# Designing a minibinder against a Eubacteriales ADP-ribosyltransferase

The target is an ADP-ribosyltransferase from Eubacteriales: MGYRKFAEDNVASWIKRYKKESEKFPNYIKKVISHYCKEDQPQINKYLREGKELNEKQLKYLESLDKALSNKIGEKLIVYRNLKENPFINKLTFTEKGYMSTSLLDGSISAIHNGKYMLKILLPSSCQGFYIDFISQRTGEYELLLKRNTKLKKIAYINQKDRILILCKAECN

The starting binder is: MSEIEILIEIVEEMMEKATDMSEKLKKYADMKDPNNKKILERIHKLQQALLKFLDVLNEVDNEEDQ

Structure prediction before any mutation:
Amino acid sequence: MGYRKFAEDNVASWIKRYKKESEKFPNYIKKVISHYCKEDQPQINKYLREGKELNEKQLKYLESLDKALSNKIGEKLIVYRNLKENPFINKLTFTEKGYMSTSLLDGSISAIHNGKYMLKILLPSSCQGFYIDFISQRTGEYELLLKRNTKLKKIAYINQKDRILILCKAECN
Amino acid sequence: MSEIEILIEIVEEMMEKATDMSEKLKKYADMKDPNNKKILERIHKLQQALLKFLDVLNEVDNEEDQ
């Protein structure tokens, strides 16, 4: 089973199936993720990336968010993330200390972000996260949110016309 | 492991080695030399070709599982 790459003509059926299957999860998961999308995304990720101490309320919320995102994706997927800076400078691996936002489609998030680097991530089925577009109500982003501390291993840099593509593989477990 | 999965791993390894070669070329070679610039360009073209081939191999592997 290879890593599935989506196009606009086949992603909708996957999303429909995922949304239906996600109805089996407890309601608190959607509530916690919704709160993250509205209020906490920039602050909590900044604190995690900078290694800042979190207060008791933040720690309790972090535990809830980690629990909400602990479900295995269960499929090998190709996902994309646009960045302004190269996370692999002088190293083969990079661990994202925050919650990594990715897109199922190349170009959806990059139309909003103009960073030089595009991560093309080979995402194993053991990786944990949640597809969140129907929760965040940000249609057109095709967002798969990954649990924090996702580790990436660099495979290649590929120069493209308007960007540098970094092919990498996530190491989950 | 299927034969396609073996090919996918080989292509991933080739891409890793090509990246290592390009990084070492930039670090140790005189990049003002037009021959070294041409070699770097060819390594990048190889990487682009390998990326396309990897996508094809993954598509074929997924079709066989249907």
């Amino acid at each position: 089973m290879g890593y599935r790459k989506f196009a606009e003509d086949n992603v909708a059926s996957w999303i429909k199936r995922y949304k239906k299957e996600s109805e089996k999860f407890p309601n608190y998961i959607k509530k916690v993720i919704s709160h993250y999308c509205k209020e906490d995304q920039p602050q909590i990720n900044k604190y995690l990336r900078e290694g800042k101490e979190l207060n008791e309320k933040q720690l309790k919320y972090l535990e809830s968010l980690d629990k909400a995102l602990s479900n295995k994706i269960g499929e090998k997927l190709i996902v994309y993330r646009n960045l302004k800076e190269n996370p692999f400078i002088n190293k083969l691996t990079f661990t994202e200390k925050g919650y990594m936002s990715t897109s199922l489609l190349d170009g959806s998030i990059s139309a909003i972000h103009n960073g030089k680097y595009m991560l093309k991530i080979l995402l194993p089925s053991s990786c944990q996260g949640f597809y969140i577009d129907f929760i965040s109500q940000r249609t057109g982003e095709y967002e798969l949110l990954l649990k924090r501390n996702t580790k990436l291993k660099k495979i290649a840099y590929i120069n493209q016309k308007d960007r540098i593509l970094i092919l990498c593989k996530a190491e989950c477990n | 492991m299927s034969e396609i999965e073996i090919l996918i791993e080989i292509v991933e390894e080739m891409m890793e080695k090509a990246t290592d070669m390009s990084e070492k070329l930039k670090k140790y070679a005189d990049m003002k030399d037009p021959n070294n610039k041409k070699i770097l360009e060819r390594i990048h073209k190889l990487q682009q070709a390998l990326l396309k081939f990897l996508d094809v191999l993954n598509e074929v592997d997924n079709e066989e599982d249907q």

Every structure and binding outcome described here comes from computation rather than experiment.

## The binder's two helices and the chain ends

How is M15Q expected to affect binding, given that the binder's Met15, in helix 1, rests against the target's Ala156, Ile158 and Leu167?

Binding is likely comparable to the starting design, which is kept. Of those three partners, Gln15 retains only Ala156, but the binder's Leu54 now reaches the target's Leu167, which may offset the loss.

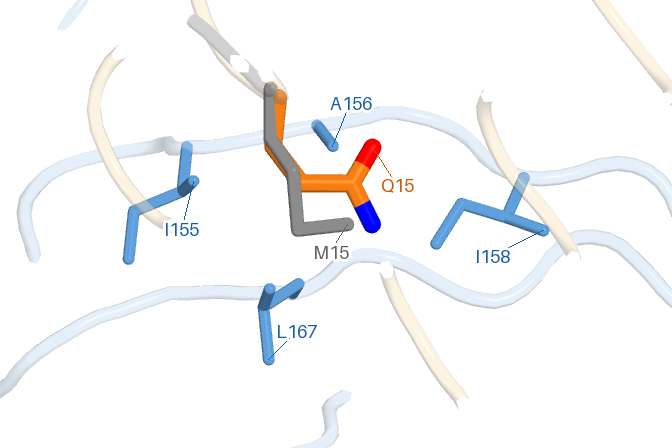
M15Q, with the old side chain in gray, the new one in orange, and the target's Ile155, Ala156, Ile158 and Leu167 in blue. Only one of the repeated predictions is pictured each time, with dashes for its possible hydrogen bonds; the discussion ignores those that don't recur across predictions.

Is D55N worth synthesizing for tighter binding, when the binder's Asp55, in helix 2, forms salt bridges with the target's Lys5 and Lys120?

No, it is predicted to bind worse, so Asp55 stays. The variant cannot be placed reliably on the target. Asparagine has nearly the shape of aspartate but no charge, which suggests that the two lysines favor an acidic partner.

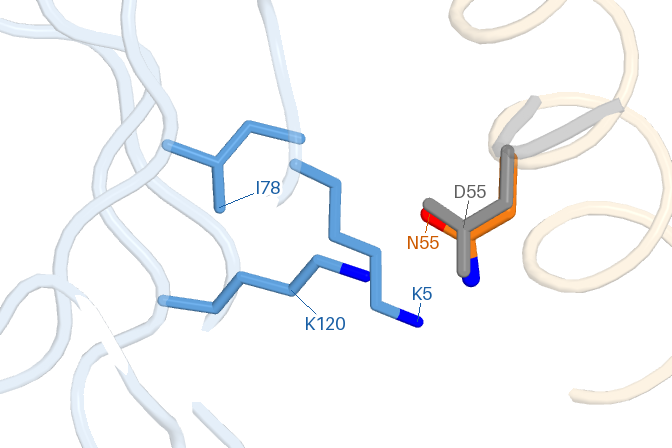
D55N laid onto the earlier design's pose, beside the target's Lys5, Ile78 and Lys120.

Does D65F outperform the starting design, whose Asp65 lies against the target's Met1 and hydrogen-bonds to its backbone?

No, they are predicted to perform alike, and the substitution is dropped. Phe65 still touches Met1 without the hydrogen bond, so this bond between two chain ends probably contributes little.

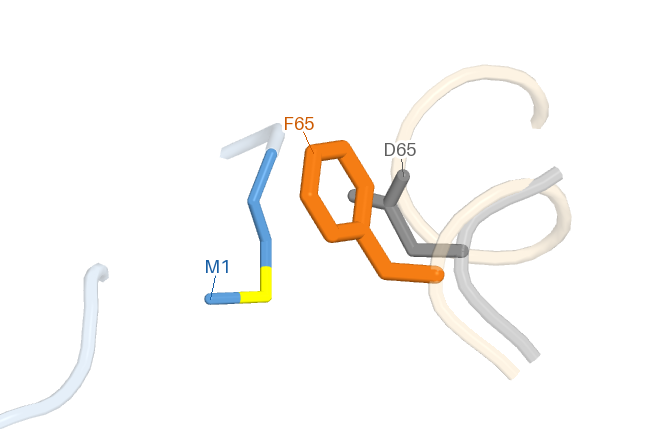
D65F next to the target's Met1.

What is the expected effect of E12D, which shortens a helix 1 glutamate that forms a salt bridge with the target's Lys169?

Binding is likely impaired, and the starting design stands. No dependable pose emerges to explain why. One possibility is that aspartate reaches the lysine less easily while holding its charge near the target's nonpolar Leu122 and Ile155.

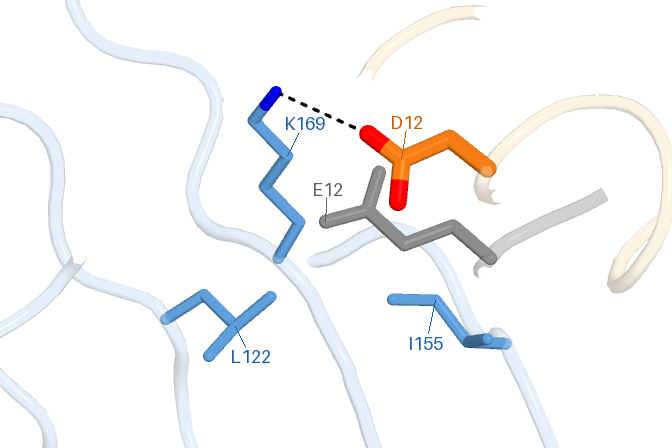
E12D with the target's Leu122, Ile155 and Lys169.

Is E12L, which replaces that same partner of the target's Lys169 with leucine, worth making?

Yes, the predicted gain is large, and this becomes the best design so far. Leu12 gives up the salt bridge and meets the target's Leu122, while the binder's Leu54 gains contact with the target's Leu167. Together with the aspartate result, this suggests that the site rewards a hydrophobic side chain more than a charge pair.

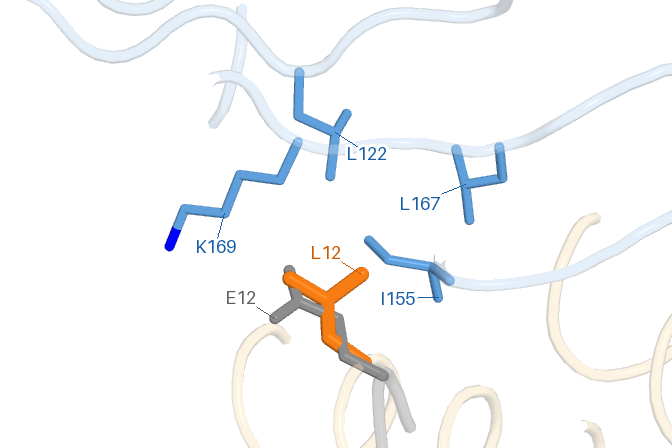
E12L among the target's Leu122, Ile155, Leu167 and Lys169.

## The target's N-terminal loop and the surroundings of Ile158

Does Q48R with N58F outperform the best design so far, where the binder's Gln48 hydrogen-bonds to the target's Asn159 backbone, and its Asn58 touches the target's Tyr3 and bonds to that residue's backbone?

Yes, it is predicted to bind better, and both substitutions are carried forward. Arg48 keeps the backbone bond and adds contact with the target's Ile158. Phe58 loses its hydrogen bond but nestles among the target's Tyr3, Ile78 and Leu122, a largely nonpolar group that should suit an aromatic ring. Since the substitutions arrive together, neither can take the credit alone.

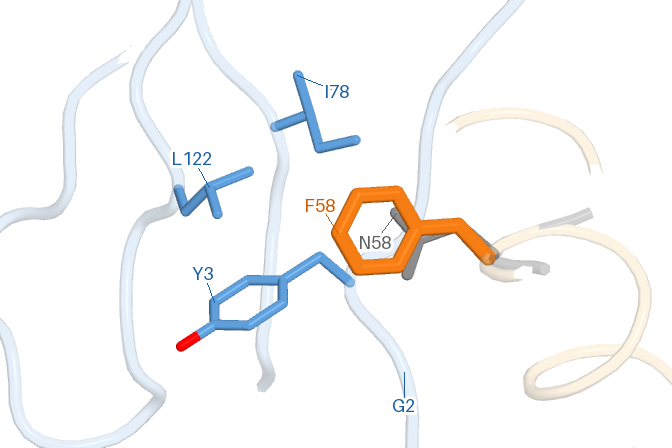
N58F with the target's Gly2, Tyr3, Ile78 and Leu122.

How is H44Q expected to compare, given that the binder's His44 touches and hydrogen-bonds to the target's Asn159?

Binding is likely comparable, so His44 remains. Gln44 makes both of the same contacts, and its amide appears to be an adequate stand-in for the polar histidine ring.

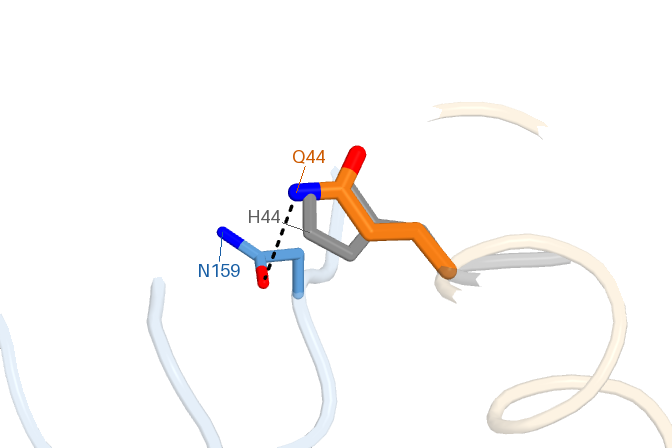
H44Q beside the target's Asn159.

Is E16I with N62D worth synthesizing, when the binder's Glu16 leans on the target's Ile155, and its Asn62 touches the target's Gly2 and hydrogen-bonds to the Tyr3 backbone?

No, it is predicted to bind far worse and is discarded. Ile16 still meets Ile155, but Asp62 only grazes the target's Gly2 and Arg4, and the binder's Arg48 comes away from the target's Ile158. Aspartate lacks asparagine's hydrogen-bond donor, which might loosen the hold on this loop, although E16I could also be responsible.

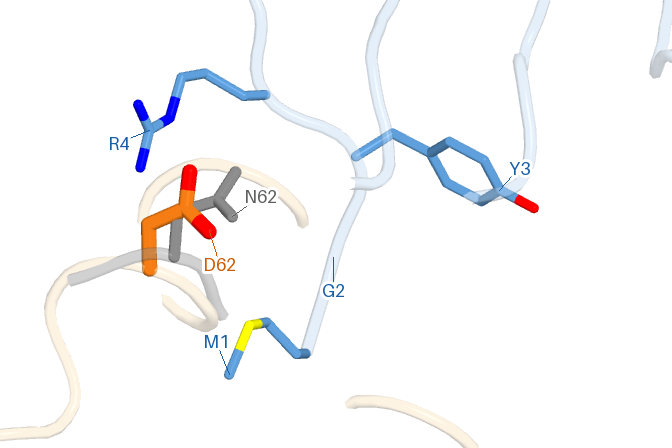
N62D near the target's Met1, Gly2, Tyr3 and Arg4.

Does L51N outperform the best design so far, whose Leu51 sits against the target's Lys120 and Ile158?

Yes, it is predicted to bind better, and it becomes the best design so far. Asn51 stays against Ile158 and hydrogen-bonds to Lys120. Nearby, the binder's Gln47 gains hydrogen bonds to the target's Asn159, though helix 1 loses some contacts, including the salt bridge from Glu23 to the target's Lys154. An amide probably suits the charged tip of Lys120 better than leucine does.

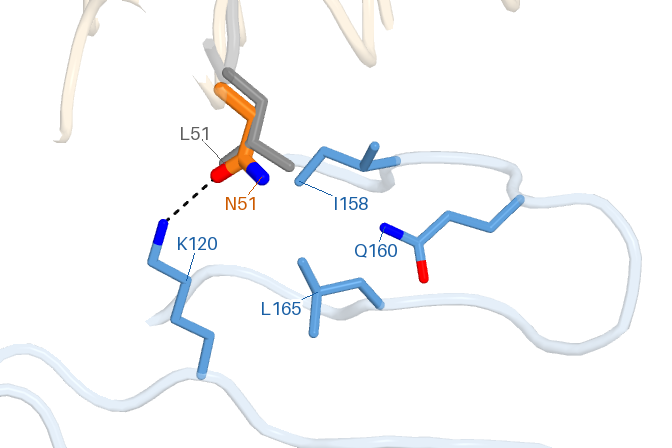
L51N with the target's Lys120, Ile158, Gln160 and Leu165.

## Contacts at the target's Lys120 and Tyr157

What outcome is expected for D55Q, now that the binder's Asp55 touches the target's Lys5 and forms a salt bridge with Lys120?

Binding is likely to be greatly impaired, and Asp55 is retained. The binder adopts a different pose, with Gln55 against the target's Ile158 and Asn159 and bonded to the latter's backbone. Both neutral amides tried here do worse, which implies that the negative charge helps hold helix 2 in position.

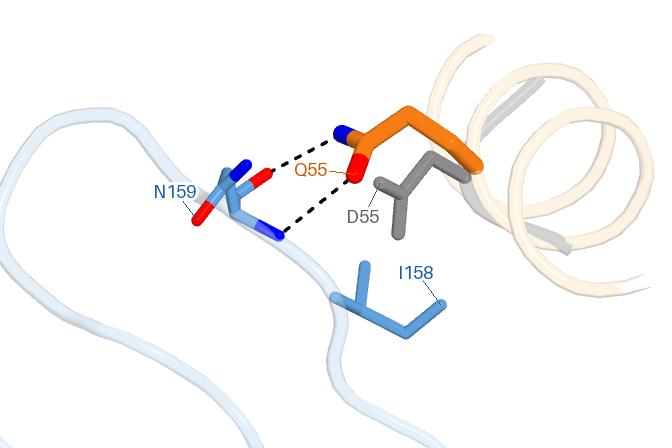
D55Q, with the old binder laid onto the new pose, near the target's Ile158 and Asn159.

Is T19V worth making, when the binder's Thr19 rests on the target's Tyr157 and hydrogen-bonds to its backbone?

No, weaker binding is predicted, so Thr19 stays. Val19 touches the target's Ala156 and Tyr157 but makes no hydrogen bond, and the binder's Glu23 loses contact with that tyrosine. Valine is close to threonine in size and shape, leaving the missing hydroxyl as the likely cause.

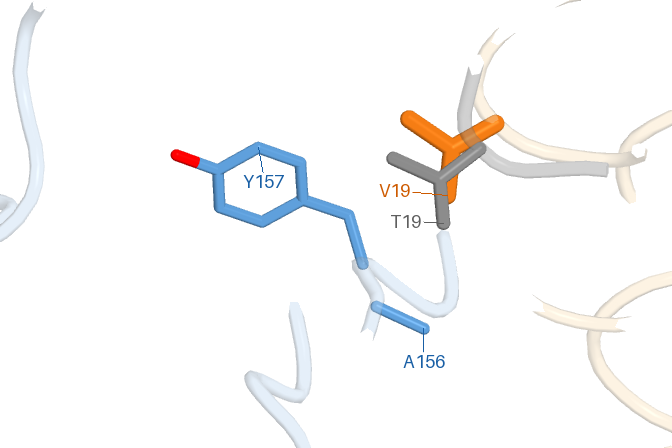
T19V beside the target's Ala156 and Tyr157.

Does M15L with T19I outperform the best design so far, in which Met15 contacts the target's Ile158 and Leu167, and Thr19 bonds to the target's Tyr157 backbone?

No, it is predicted to underperform by a wide margin, and neither substitution is kept. Its placement on the target is too uncertain to read contacts from. Isoleucine, like valine, lacks the hydroxyl, and branched leucine may fit differently from flexible methionine, but the two effects cannot be separated.

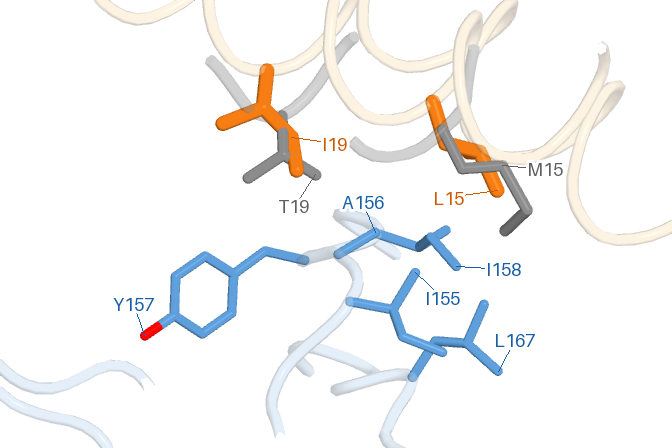
M15L and T19I with the target's Ile155, Ala156, Tyr157, Ile158 and Leu167.

How is E23L expected to fare, given that the binder's Glu23 now lies against the target's Tyr157?

Binding is likely comparable, and Glu23 is left in place. Leu23 touches the same tyrosine, so this contact seems to depend on side-chain carbons, which either residue can supply, more than on charge.

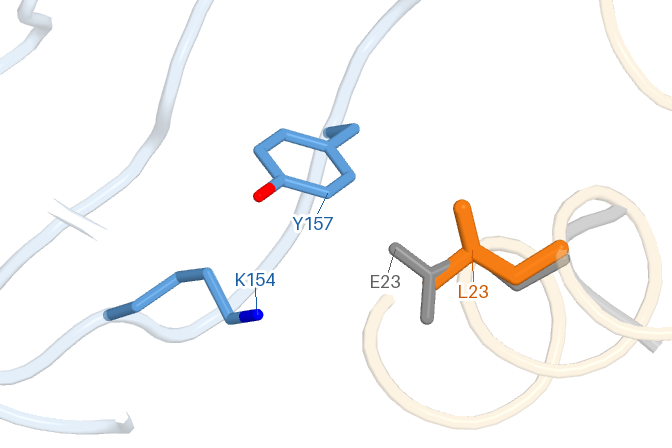
E23L near the target's Lys154 and Tyr157.

Is T19F with D61W worth synthesizing, when the binder's Thr19 bonds to the target's Tyr157 backbone, and its Asp61 touches the target's Met1 and Gly2 and bonds to the Gly2 backbone?

No, predicted binding is far weaker, and the pair is dropped. Phe19 and Trp61 touch the same target residues as before, but both hydrogen bonds disappear. The binder's Arg48 and Asn51 also lose contact with the target's Ile158. Either large ring might hold the helices away from the surface, and the result does not show which matters more.

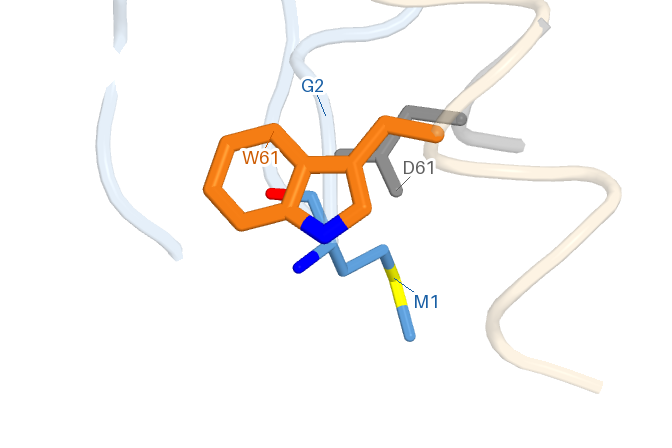
D61W beside the target's Met1 and Gly2.

## Helix 2 opposite the target's Asn159 loop

Does Q47W outperform the best design so far, whose Gln47 touches the target's Ile158 and hydrogen-bonds to both the backbone and side chain of Asn159?

No, it is predicted to do far worse, and Gln47 stays. Trp47 lies against the target's Ala156 and Tyr157 instead. The binder's Thr19 and Glu23 both lose that tyrosine, with Thr19 bonding to the target's Ile155 backbone. The bulky indole appears to compete for space that helix 1 otherwise uses.

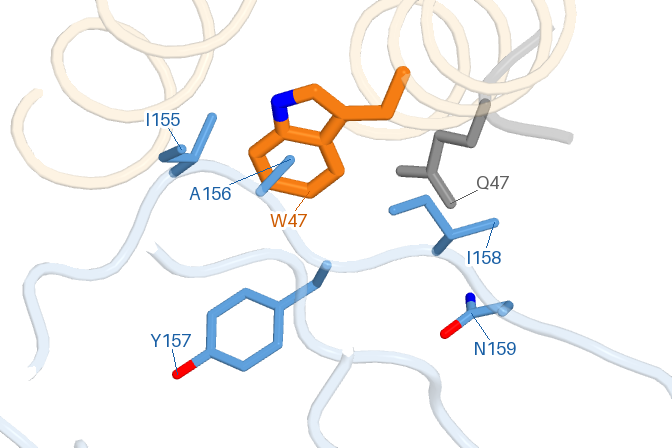
Q47W along the target's residues from Ile155 to Asn159.

What is the expected effect of R48E, where the binder's Arg48 contacts the target's Ile158 and Gln160 and bonds to the Asn159 backbone?

Binding is likely comparable, so Arg48 is kept. Glu48 still touches Ile158 and forms a hydrogen bond to Gln160 in place of the backbone bond. The sign of the charge seems unimportant here, perhaps because either long side chain can find a polar partner.

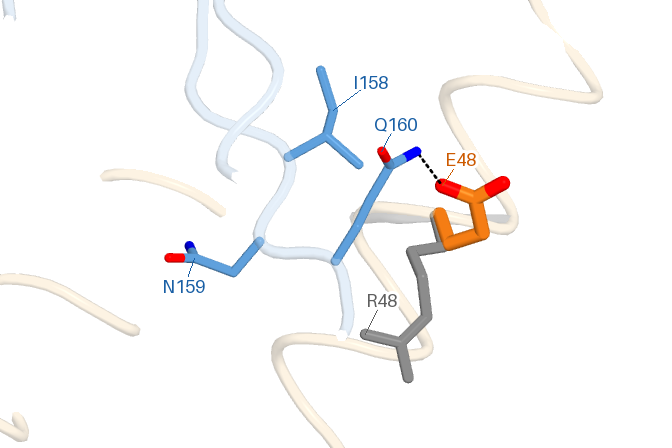
R48E with the target's Ile158, Asn159 and Gln160.

Is M15E with R48F worth making, when the binder's Met15 touches the target's Ile158 and Leu167, and its Arg48 engages the target's Ile158, Asn159 and Gln160?

No, it is expected to bind far worse and is set aside. There is no trustworthy pose to inspect. Placing a charge against nonpolar residues could be costly at position 15, and phenylalanine offers no side-chain hydrogen bond at position 48, but neither substitution is tested alone.

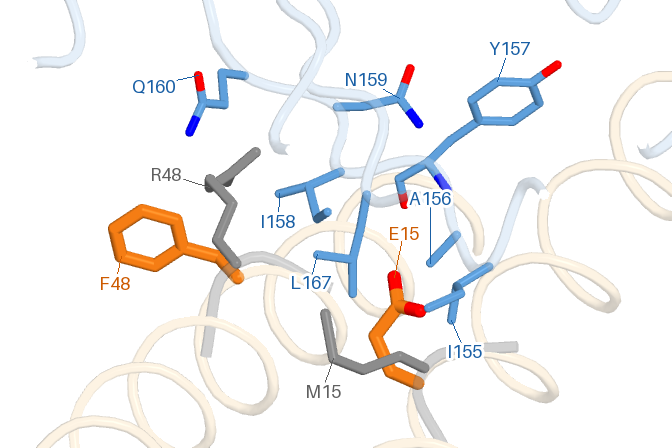
M15E and R48F laid onto the earlier design's pose, with the target's Ile155 to Gln160 and Leu167.

Does Q47L outperform the best design so far, where the binder's Gln47 touches the target's Ile158 and bonds to Asn159?

No, they are predicted to perform alike, and Gln47 remains. Leu47 only brushes the target's Ala156, Tyr157 and Ile158, while the binder's Met15 regains contact with Ala156. The glutamine's hydrogen bonds therefore look dispensable, which points to bulk as the likelier problem with tryptophan.

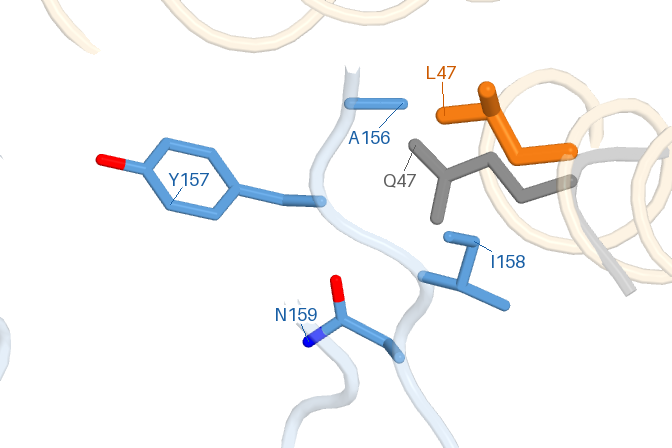
Q47L near the target's Ala156, Tyr157, Ile158 and Asn159.

## The interface as a whole

Which design comes out best?

The design carrying E12L, Q48R, L51N and N58F is predicted to bind far better than the starting design, and its interface is modelled with confidence.

Its sequence is: MSEIEILIEIVLEMMEKATDMSEKLKKYADMKDPNNKKILERIHKLQRALNKFLDVLFEVDNEEDQ

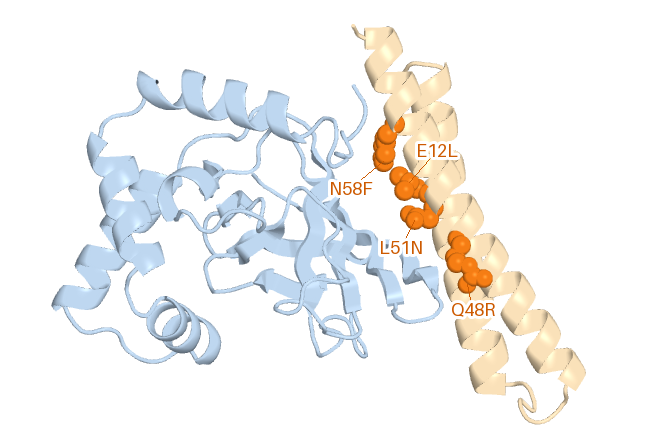
The whole final complex, with the target in pale blue, the binder in pale orange, and the side chains that differ from the start as orange spheres.

What does this target want from a binder?

The predictions favor hydrophobic side chains facing the nonpolar parts of the target's strands. Leucine at binder position 12, finally resting on the target's Ile155, gives the clearest gain. The binder's Met15 and Leu54 cover the target's Leu167, and its Phe58, tested only alongside Arg48, sits among the target's Tyr3, Ile78 and Leu122.

They also favor compact polar side chains at specific binder positions: aspartate at 55 and asparagine at 51 for the target's Lys120, and threonine at 19 for the target's Tyr157 backbone. Binder positions 15, 23, 44, 47, 48 and 65 each tolerate at least one alternative.

The predictions argue against neutralizing position 55, placing aspartate at 12, removing the hydroxyl at 19 or crowding 47 with tryptophan. Less certainly, since the evidence comes from paired substitutions, they favor leaving the binder's Asp61 and Asn62 to hydrogen-bond with the backbone of the target's N-terminal loop.